User: The target is a DUF1579 domain-containing protein from Pseudomonadota, and the binder is an 82-residue minibinder.

Target: MNVSMLKLAVSTSIAVSSHLAGATSVQTSPPIQEKHVLTVEDLNKLSFLIGRWSGNAPDGRTFYEEYSRPEPTLMRSQRYKDASFSEAVNGSTVALKDGKLISTWGEFTWVATSVEDGRVSFSPMNAPSSFSWRRVDTDTVEVTQNWTDEKGAAQSYALELKRVQ

Starting binder: MSKKEKLEKLYKRAEKYFKKYGIDLEKLREIKKKVDDPDYDNKFERFAIAFFKKFGIPNSPEEFLILFPYLYIAFNRVEEEE

Backbone model:
Amino acid sequence: MNVSMLKLAVSTSIAVSSHLAGATSVQTSPPIQEKHVLTVEDLNKLSFLIGRWSGNAPDGRTFYEEYSRPEPTLMRSQRYKDASFSEAVNGSTVALKDGKLISTWGEFTWVATSVEDGRVSFSPMNAPSSFSWRRVDTDTVEVTQNWTDEKGAAQSYALELKRVQ
Amino acid sequence: MSKKEKLEKLYKRAEKYFKKYGIDLEKLREIKKKVDDPDYDNKFERFAIAFFKKFGIPNSPEEFLILFPYLYIAFNRVEEEE
């Protein structure tokens, strides 16, 4: 995986304003985003992660983790030392709290900004990058991280998780 | 906060994170020296891989979310100071 992957996303342009007598009502304040109130049904959309997975670090090391749903409002990831899935090391959680999905790993937290079937994105609250999960197929999930470097350039790195039977 | 202040704050967070593993700026300079080859274009990638092999981290996808950005700013700091 090349760290310097370039992504071109050029599409946005909507700048049409109308001259209306009711202009004061339309665009004077930021819209309230009702979709930011998430529920257990939104956490259910992460169910494609349930199970055991392996992935490869750039230096060739293999890591192993298992996602589970111990409570309706909580998804948990546990890391294991090896492919036996017998000795847990540490892990992370995704919790539904006050209408938000919060991902936590150690001292770092992220909040979900997009939750769709097979694709969930998180923005950092106190971490150096954003990330997303995307279901590629039943046995493959892509984890993508994004950050902005010190020159203002977008940086991205992706790895794959492969389901372990 | 200015761009300069944001970068310094980010570097201090990276430094604090590395300190948990006993990794200081001198160890980062040592890695850079070992992989600093003028014939190679992607110096950061080589530096990061050497770092991962030397210290045996990251051990999870979540730790990659922390380490890549932190390594990127530390690599640039080492380049500027040498």

What is the site like?

Expert: It consists of strands and their adjoining loops. The target offers nonpolar side chains such as W105, W110, F131 and W147, along with charged ones such as D59, R61, E65 and E150. The binder lays helix 4 across this surface, with further contacts from the preceding loop and helices 1 and 3.

All structures and binding effects discussed here are computed, not measured. Each step is compared with the template, meaning the best design so far, and a swap carries forward only if it improves on that.

User: Binder P69, in helix 4, rests against target P128 and W147. After P69->W, is the binder predicted to attach better?

Expert: No, it is predicted to attach far less well. No reliable bound arrangement emerges, so there are no new contacts to describe. The likely problem is that a bulky indole cannot fit where the compact proline ring sits.

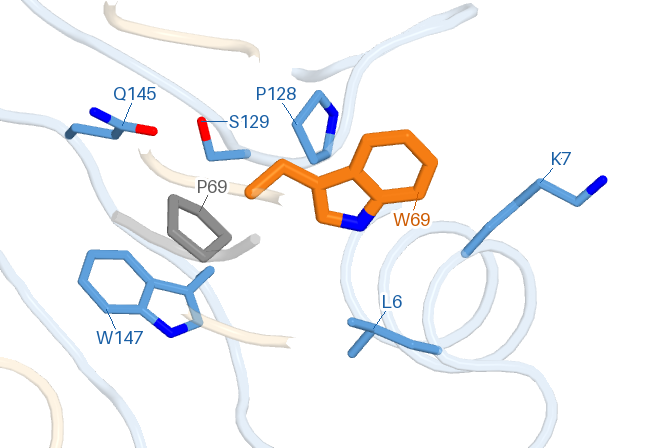
P69->W near target P128 and W147, with the old side chain gray, the new one orange and target residues blue. These views use one predicted model apiece and draw its polar contacts as dashes; the discussion ignores those that don't recur across predictions.

User: Binder L65, in helix 4, touches target W110, F131 and Q145, and its backbone hydrogen-bonds to target S129. Would the L65->F variant bind better or worse?

Expert: Neither; predicted binding is about the same, so leucine stays. Phenylalanine keeps those contacts and reaches target V143. This template seems to have room for the ring without profiting from it.

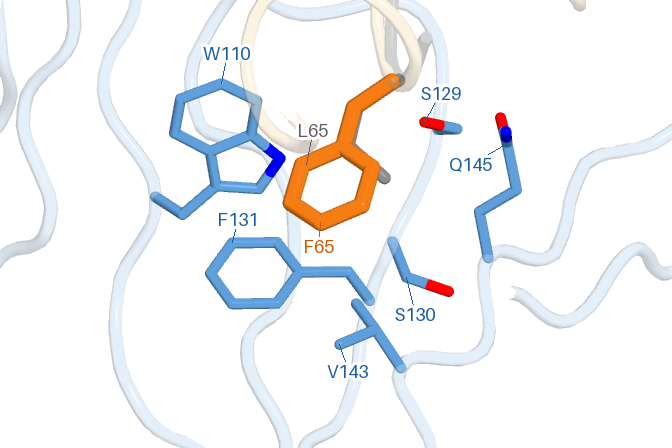
L65->F among target W110, F131, V143 and Q145.

User: In the binder's loop, P58 makes a backbone hydrogen bond to target R61. Does P58->D strengthen binding?

Expert: No, modelled binding gets weaker. Aspartate forms a salt bridge with target R79, but the backbone bond disappears. Proline's rigidity may hold the loop in a shape worth more than the new charge pair.

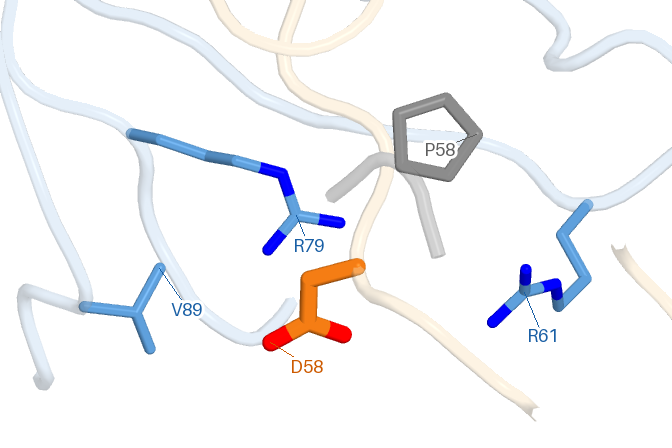
P58->D near target R61 and R79, with the old binder laid onto the new pose.

User: Binder R13, in helix 1, hydrogen-bonds to the backbone of target N126. Can you say whether the binder attaches better after R13->T?

Expert: It is expected to attach about as before. Threonine makes no lasting target contact, which suggests that the arginine's hydrogen bond contributes little.

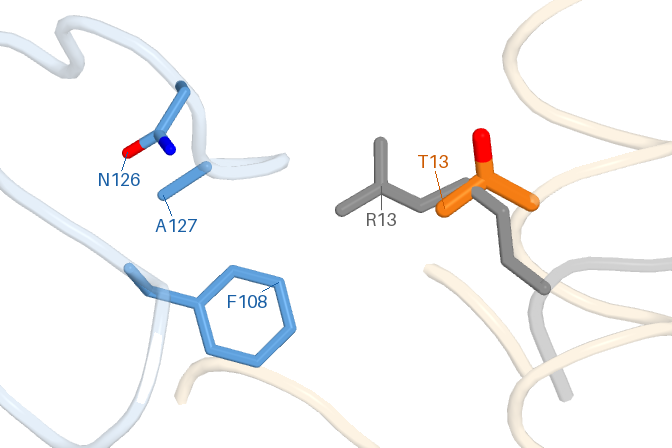
R13->T near target F108, N126 and A127.

User: Binder Y72, in helix 4, lies against target D149, and binder P58 still bonds to target R61. Would Y72->K together with P58->D bind better or worse?

Expert: Neither; the prediction is about level with the template. Binder D58 again pairs with target R79, while binder K72 only grazes target D149 and E150. Since P58->D alone is worse, lysine may compensate through attraction to those acids. Neither swap is kept.

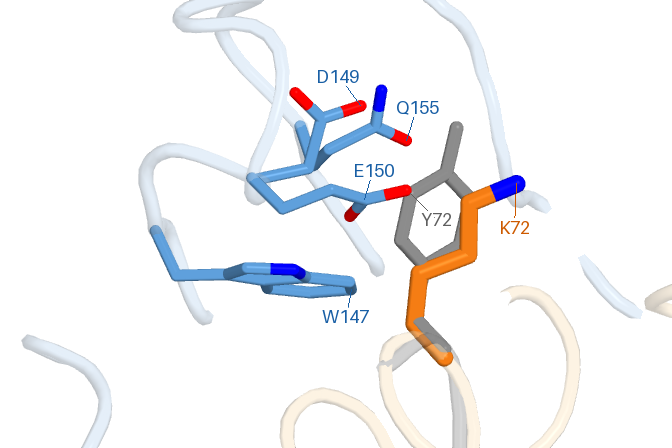
Y72->K near target W147, D149, E150 and Q155.

User: Binder Y11, in helix 1, has no persistent contact with the target. Does Y11->R strengthen binding?

Expert: Yes, it strengthens predicted binding, and R11 joins the template. The arginine only brushes target E150. Opposite charges attract without tight packing, so a positive side chain near this acidic loop is a plausible source of the gain.

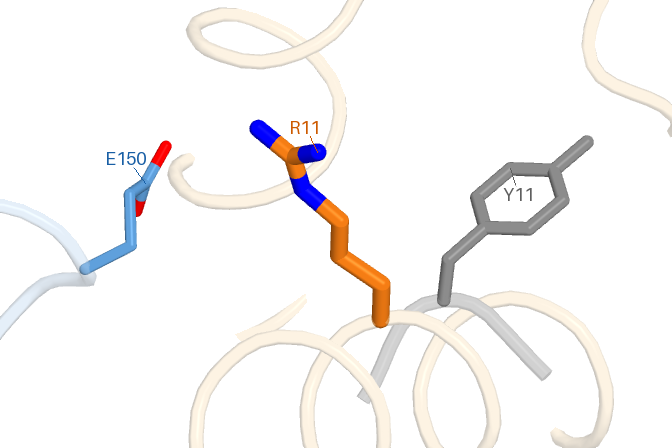
Y11->R beside target E150.

User: Binder E62, in helix 4, hydrogen-bonds to target S77 and S92 and touches target W105, but sits near the like charge of target E65. Does the binder attach better after E62->Y?

Expert: No, it is computed to attach less well. Tyrosine removes the charge conflict and meets target S92, W105, W110, F131 and W133, but gives up the serine hydrogen bonds. Those bonds apparently matter more than added aromatic contact.

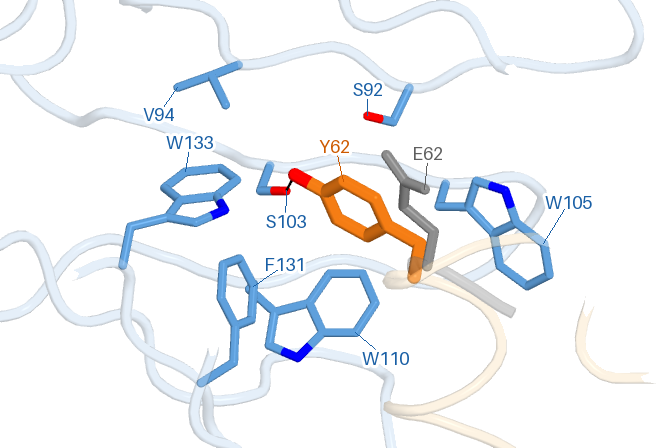
E62->Y among target S92, W105, W110, F131 and W133.

User: Binder R11 just reaches target E150. Would the R11->N variant bind better or worse?

Expert: Worse than the template, by prediction. The shorter, neutral asparagine has no stable target contact. Both tyrosine and asparagine trail arginine here, supporting the idea that a long, positive side chain is what helps.

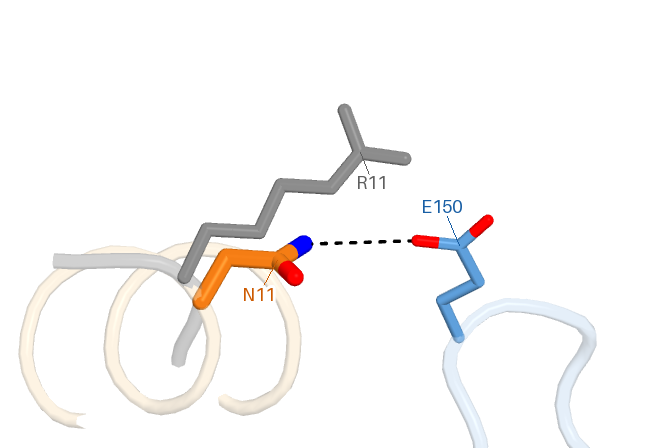
R11->N beside target E150.

User: Binder F64, in helix 4, nestles against target P58, Y157 and L159. Does F64->W strengthen binding?

Expert: No, predicted binding gets much weaker. Tryptophan touches target A57 and P58 and makes a backbone hydrogen bond to target Q145, but leaves target Y157 and L159. The salt bridge from binder K20 to target E107 also goes, as does the bond from binder P58 to target R61. The larger ring probably shifts how the binder sits.

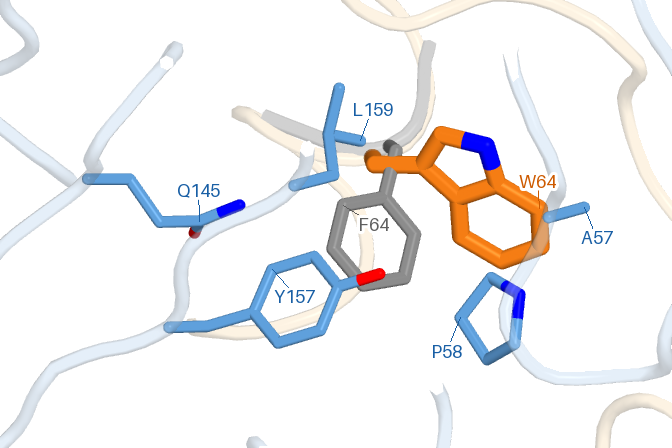
F64->W among target A57, P58, Y157 and L159.

User: Binder A48, in helix 3, has no regular target contact, while binder P69 now touches target P128, Q145 and W147. Is attachment better after A48->Y and P69->F?

Expert: No, it is predicted to be far poorer, with no dependable placement of the binder. Crowding at position 69 would fit the tryptophan result, although the effects of these two swaps cannot be separated.

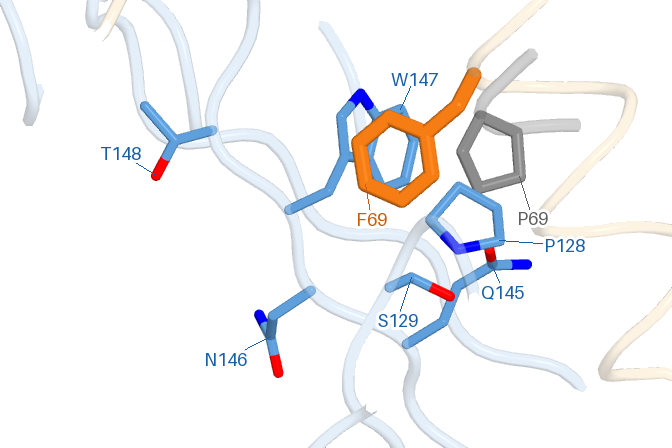
P69->F near target P128, Q145 and W147, with the variant laid onto the earlier design's pose.

User: From those same binder residues and contacts, would A48->V with P69->Y bind better or worse?

Expert: Far worse in the prediction, again without a trustworthy pose. Valine may contribute, but every variant with an aromatic residue at binder position 69 fares badly, pointing to limited space there.

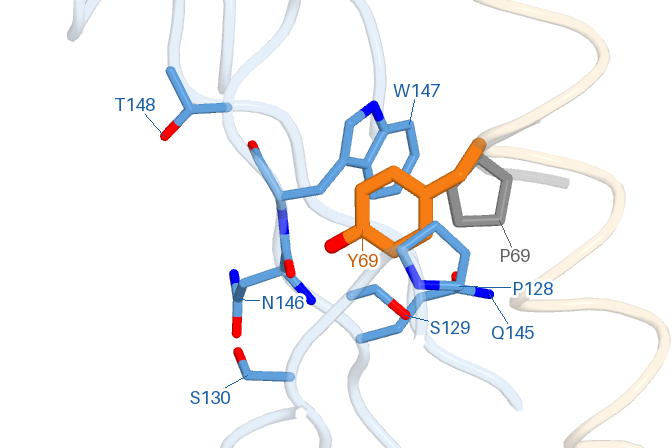
P69->Y near target P128, S129 and W147, with the variant laid onto the earlier design's pose.

User: Binder S60, in the loop, touches target R79, and binder E62 bonds to target S77 and S92. Do S60->W and E62->V together strengthen binding?

Expert: No, expected binding gets much weaker, and the binder finds no convincing position. Valine cannot make glutamate's side-chain hydrogen bonds, and tryptophan may crowd the loop. Either or both could be responsible.

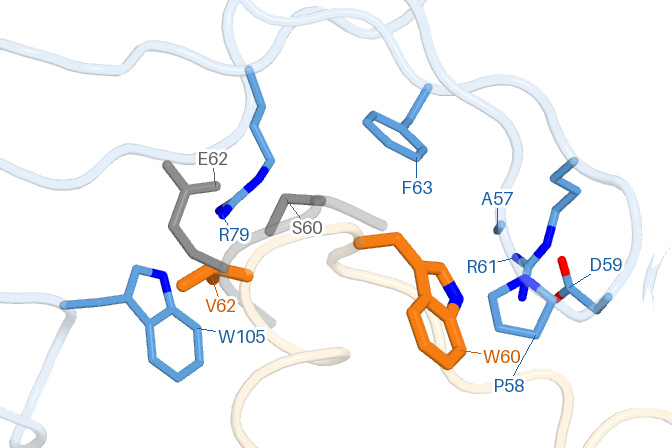
E62->V and S60->W with target R61, F63, R79 and W105.

User: Binder P61, at the start of helix 4, leans on target F63 and E65. After P61->T, does the binder attach better?

Expert: Yes, it is predicted to attach far better, so T61 joins R11 in the template. Threonine hydrogen-bonds to target E65 through both backbone and side chain, and touches target V143. Binder Y70 also gains contact with target F108. Proline has neither a backbone NH nor a hydroxyl, so the gain likely comes from giving the target's carboxylate these donors.

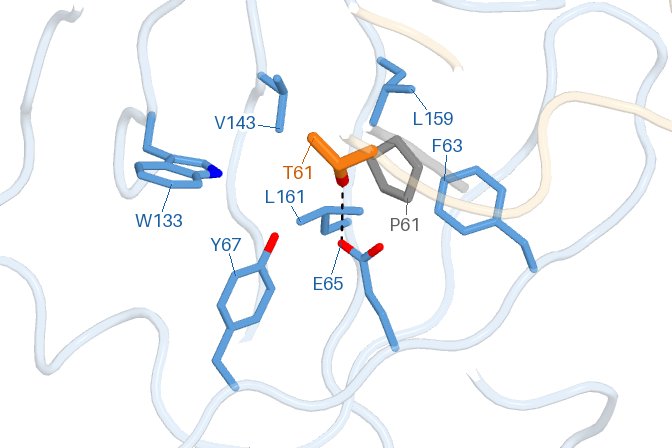
P61->T among target F63, E65 and V143.

User: Binder N59, in the loop, hydrogen-bonds to target R61. Would the N59->V variant bind better or worse?

Expert: Neither; modelled binding is about the same, and asparagine stays. Valine touches target A57, while binder positions 58 and 59 both lose their bonds to target R61. The new nonpolar contact may offset that loss.

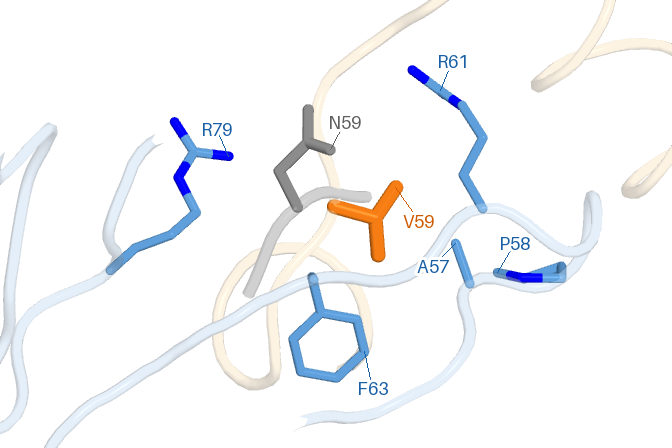
N59->V near target A57, P58 and R61.

User: In this template, binder L65 touches target F131 and Q145 and keeps its backbone bond to target S129. Does L65->F strengthen binding here?

Expert: No, predicted binding gets much weaker. The ring meets target W110, F131, V143 and Q145 as it did earlier, but binder F64 loses target P58 and binder Y70 loses target F108. With binder T61 now also against target V143, the ring may be competing for space that was previously free.

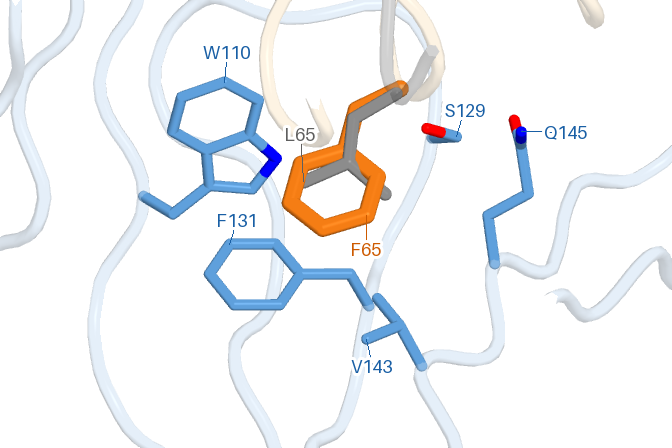
L65->F with target W110, S129, F131 and V143.

User: In helix 3, binder F52 touches target P58 and D59, and binder K53 touches target D59. Is attachment better after F52->I and K53->R?

Expert: Yes, computed attachment improves, and both enter the template. The new side chains touch the same target residues as the old ones, and a few contacts elsewhere disappear, so the contacts do not explain the gain. Neither swap can be credited alone.

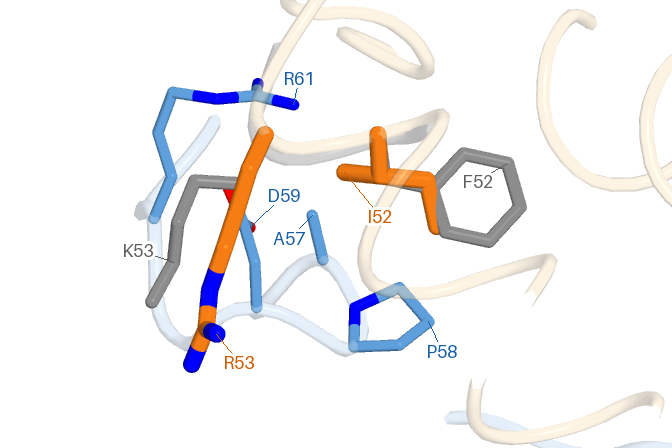
F52->I and K53->R beside target P58 and D59.

User: Binder L65 now lies against target W110, F131 and Q145, still bonded to target S129. Would L65->F bind better or worse on this template?

Expert: Worse, according to the prediction. Phenylalanine again adds target V143, while binder E62 loses hydrogen bonds to target S77 and the backbone of target S92, and binder Y72 loses one to target D149. The swap is neutral with binder P61 but costly in both templates carrying T61, which fits crowding between positions 61 and 65.

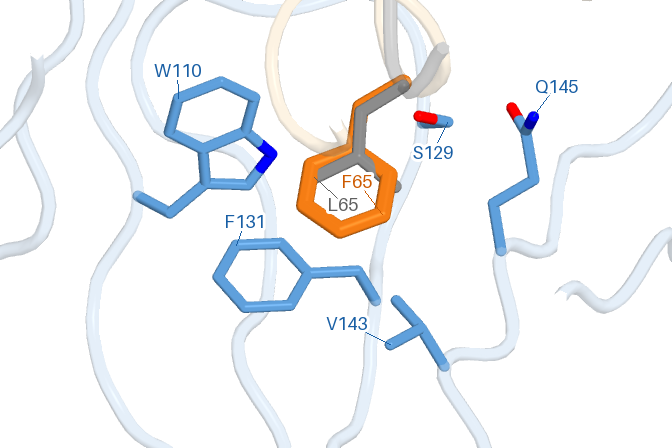
L65->F near target F131, V143 and Q145.

User: Binder I66, in helix 4, sits among target W105, F108, W110 and P128. Does I66->V strengthen binding?

Expert: No, predicted binding stays about the same, so isoleucine remains. Valine reaches the same partners, suggesting that a slightly smaller branched side chain suffices. Binder E62 loses some hydrogen bonds here too, so their loss is not always costly.

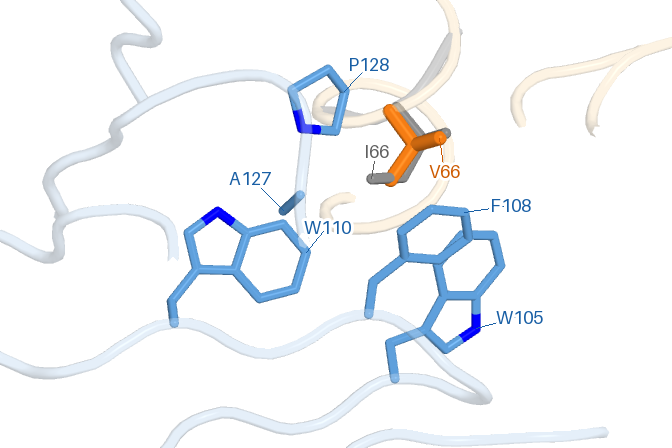
I66->V among target W105, F108, W110 and P128.

User: Which design comes out best overall?

Expert: The one carrying Y11->R, F52->I, K53->R and P61->T. It is predicted to bind far better than the start, with a confidently modelled interface.

Final binder: MSKKEKLEKLRKRAEKYFKKYGIDLEKLREIKKKVDDPDYDNKFERFAIAFIRKFGIPNSTEEFLILFPYLYIAFNRVEEEE

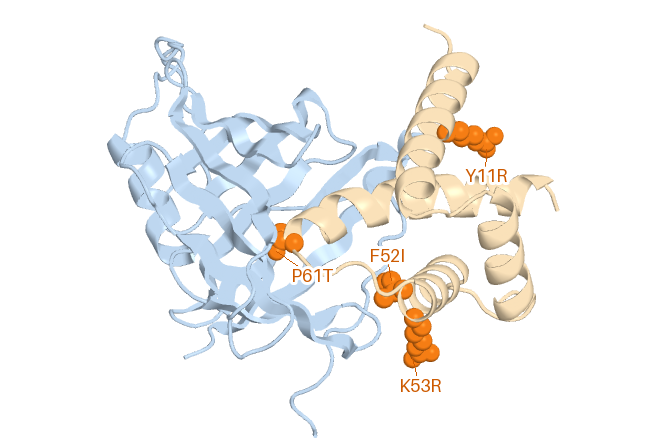
The whole final complex, with the target pale blue, the binder pale orange and side chains that differ from the start as orange spheres.

User: What does this target want from a binder?

Expert: The predictions favor a closely fitted helix 4. On the binder, that means phenylalanine at 64 against target Y157 and L159, leucine at 65 against target W110 and F131, isoleucine or valine at 66, and compact proline at 69. Binder F68 and Y70 add aromatic contacts, though no swap tests them.

They also favor well-placed polar groups: above all, hydrogen-bond donors at binder position 61 for target E65, along with glutamate at 62 for the target's serines. At the edges, they prefer binder R11 near target E150, proline over aspartate at binder position 58, and binder I52 with R53 beside target P58 and D59.

The main thing to avoid is extra bulk in the binder's helix 4: aromatics at 69, tryptophan at 64, tyrosine at 62, and phenylalanine at 65 once T61 is present. Although the site is rich in aromatic residues, adding larger rings does not improve predicted binding in any of these steps.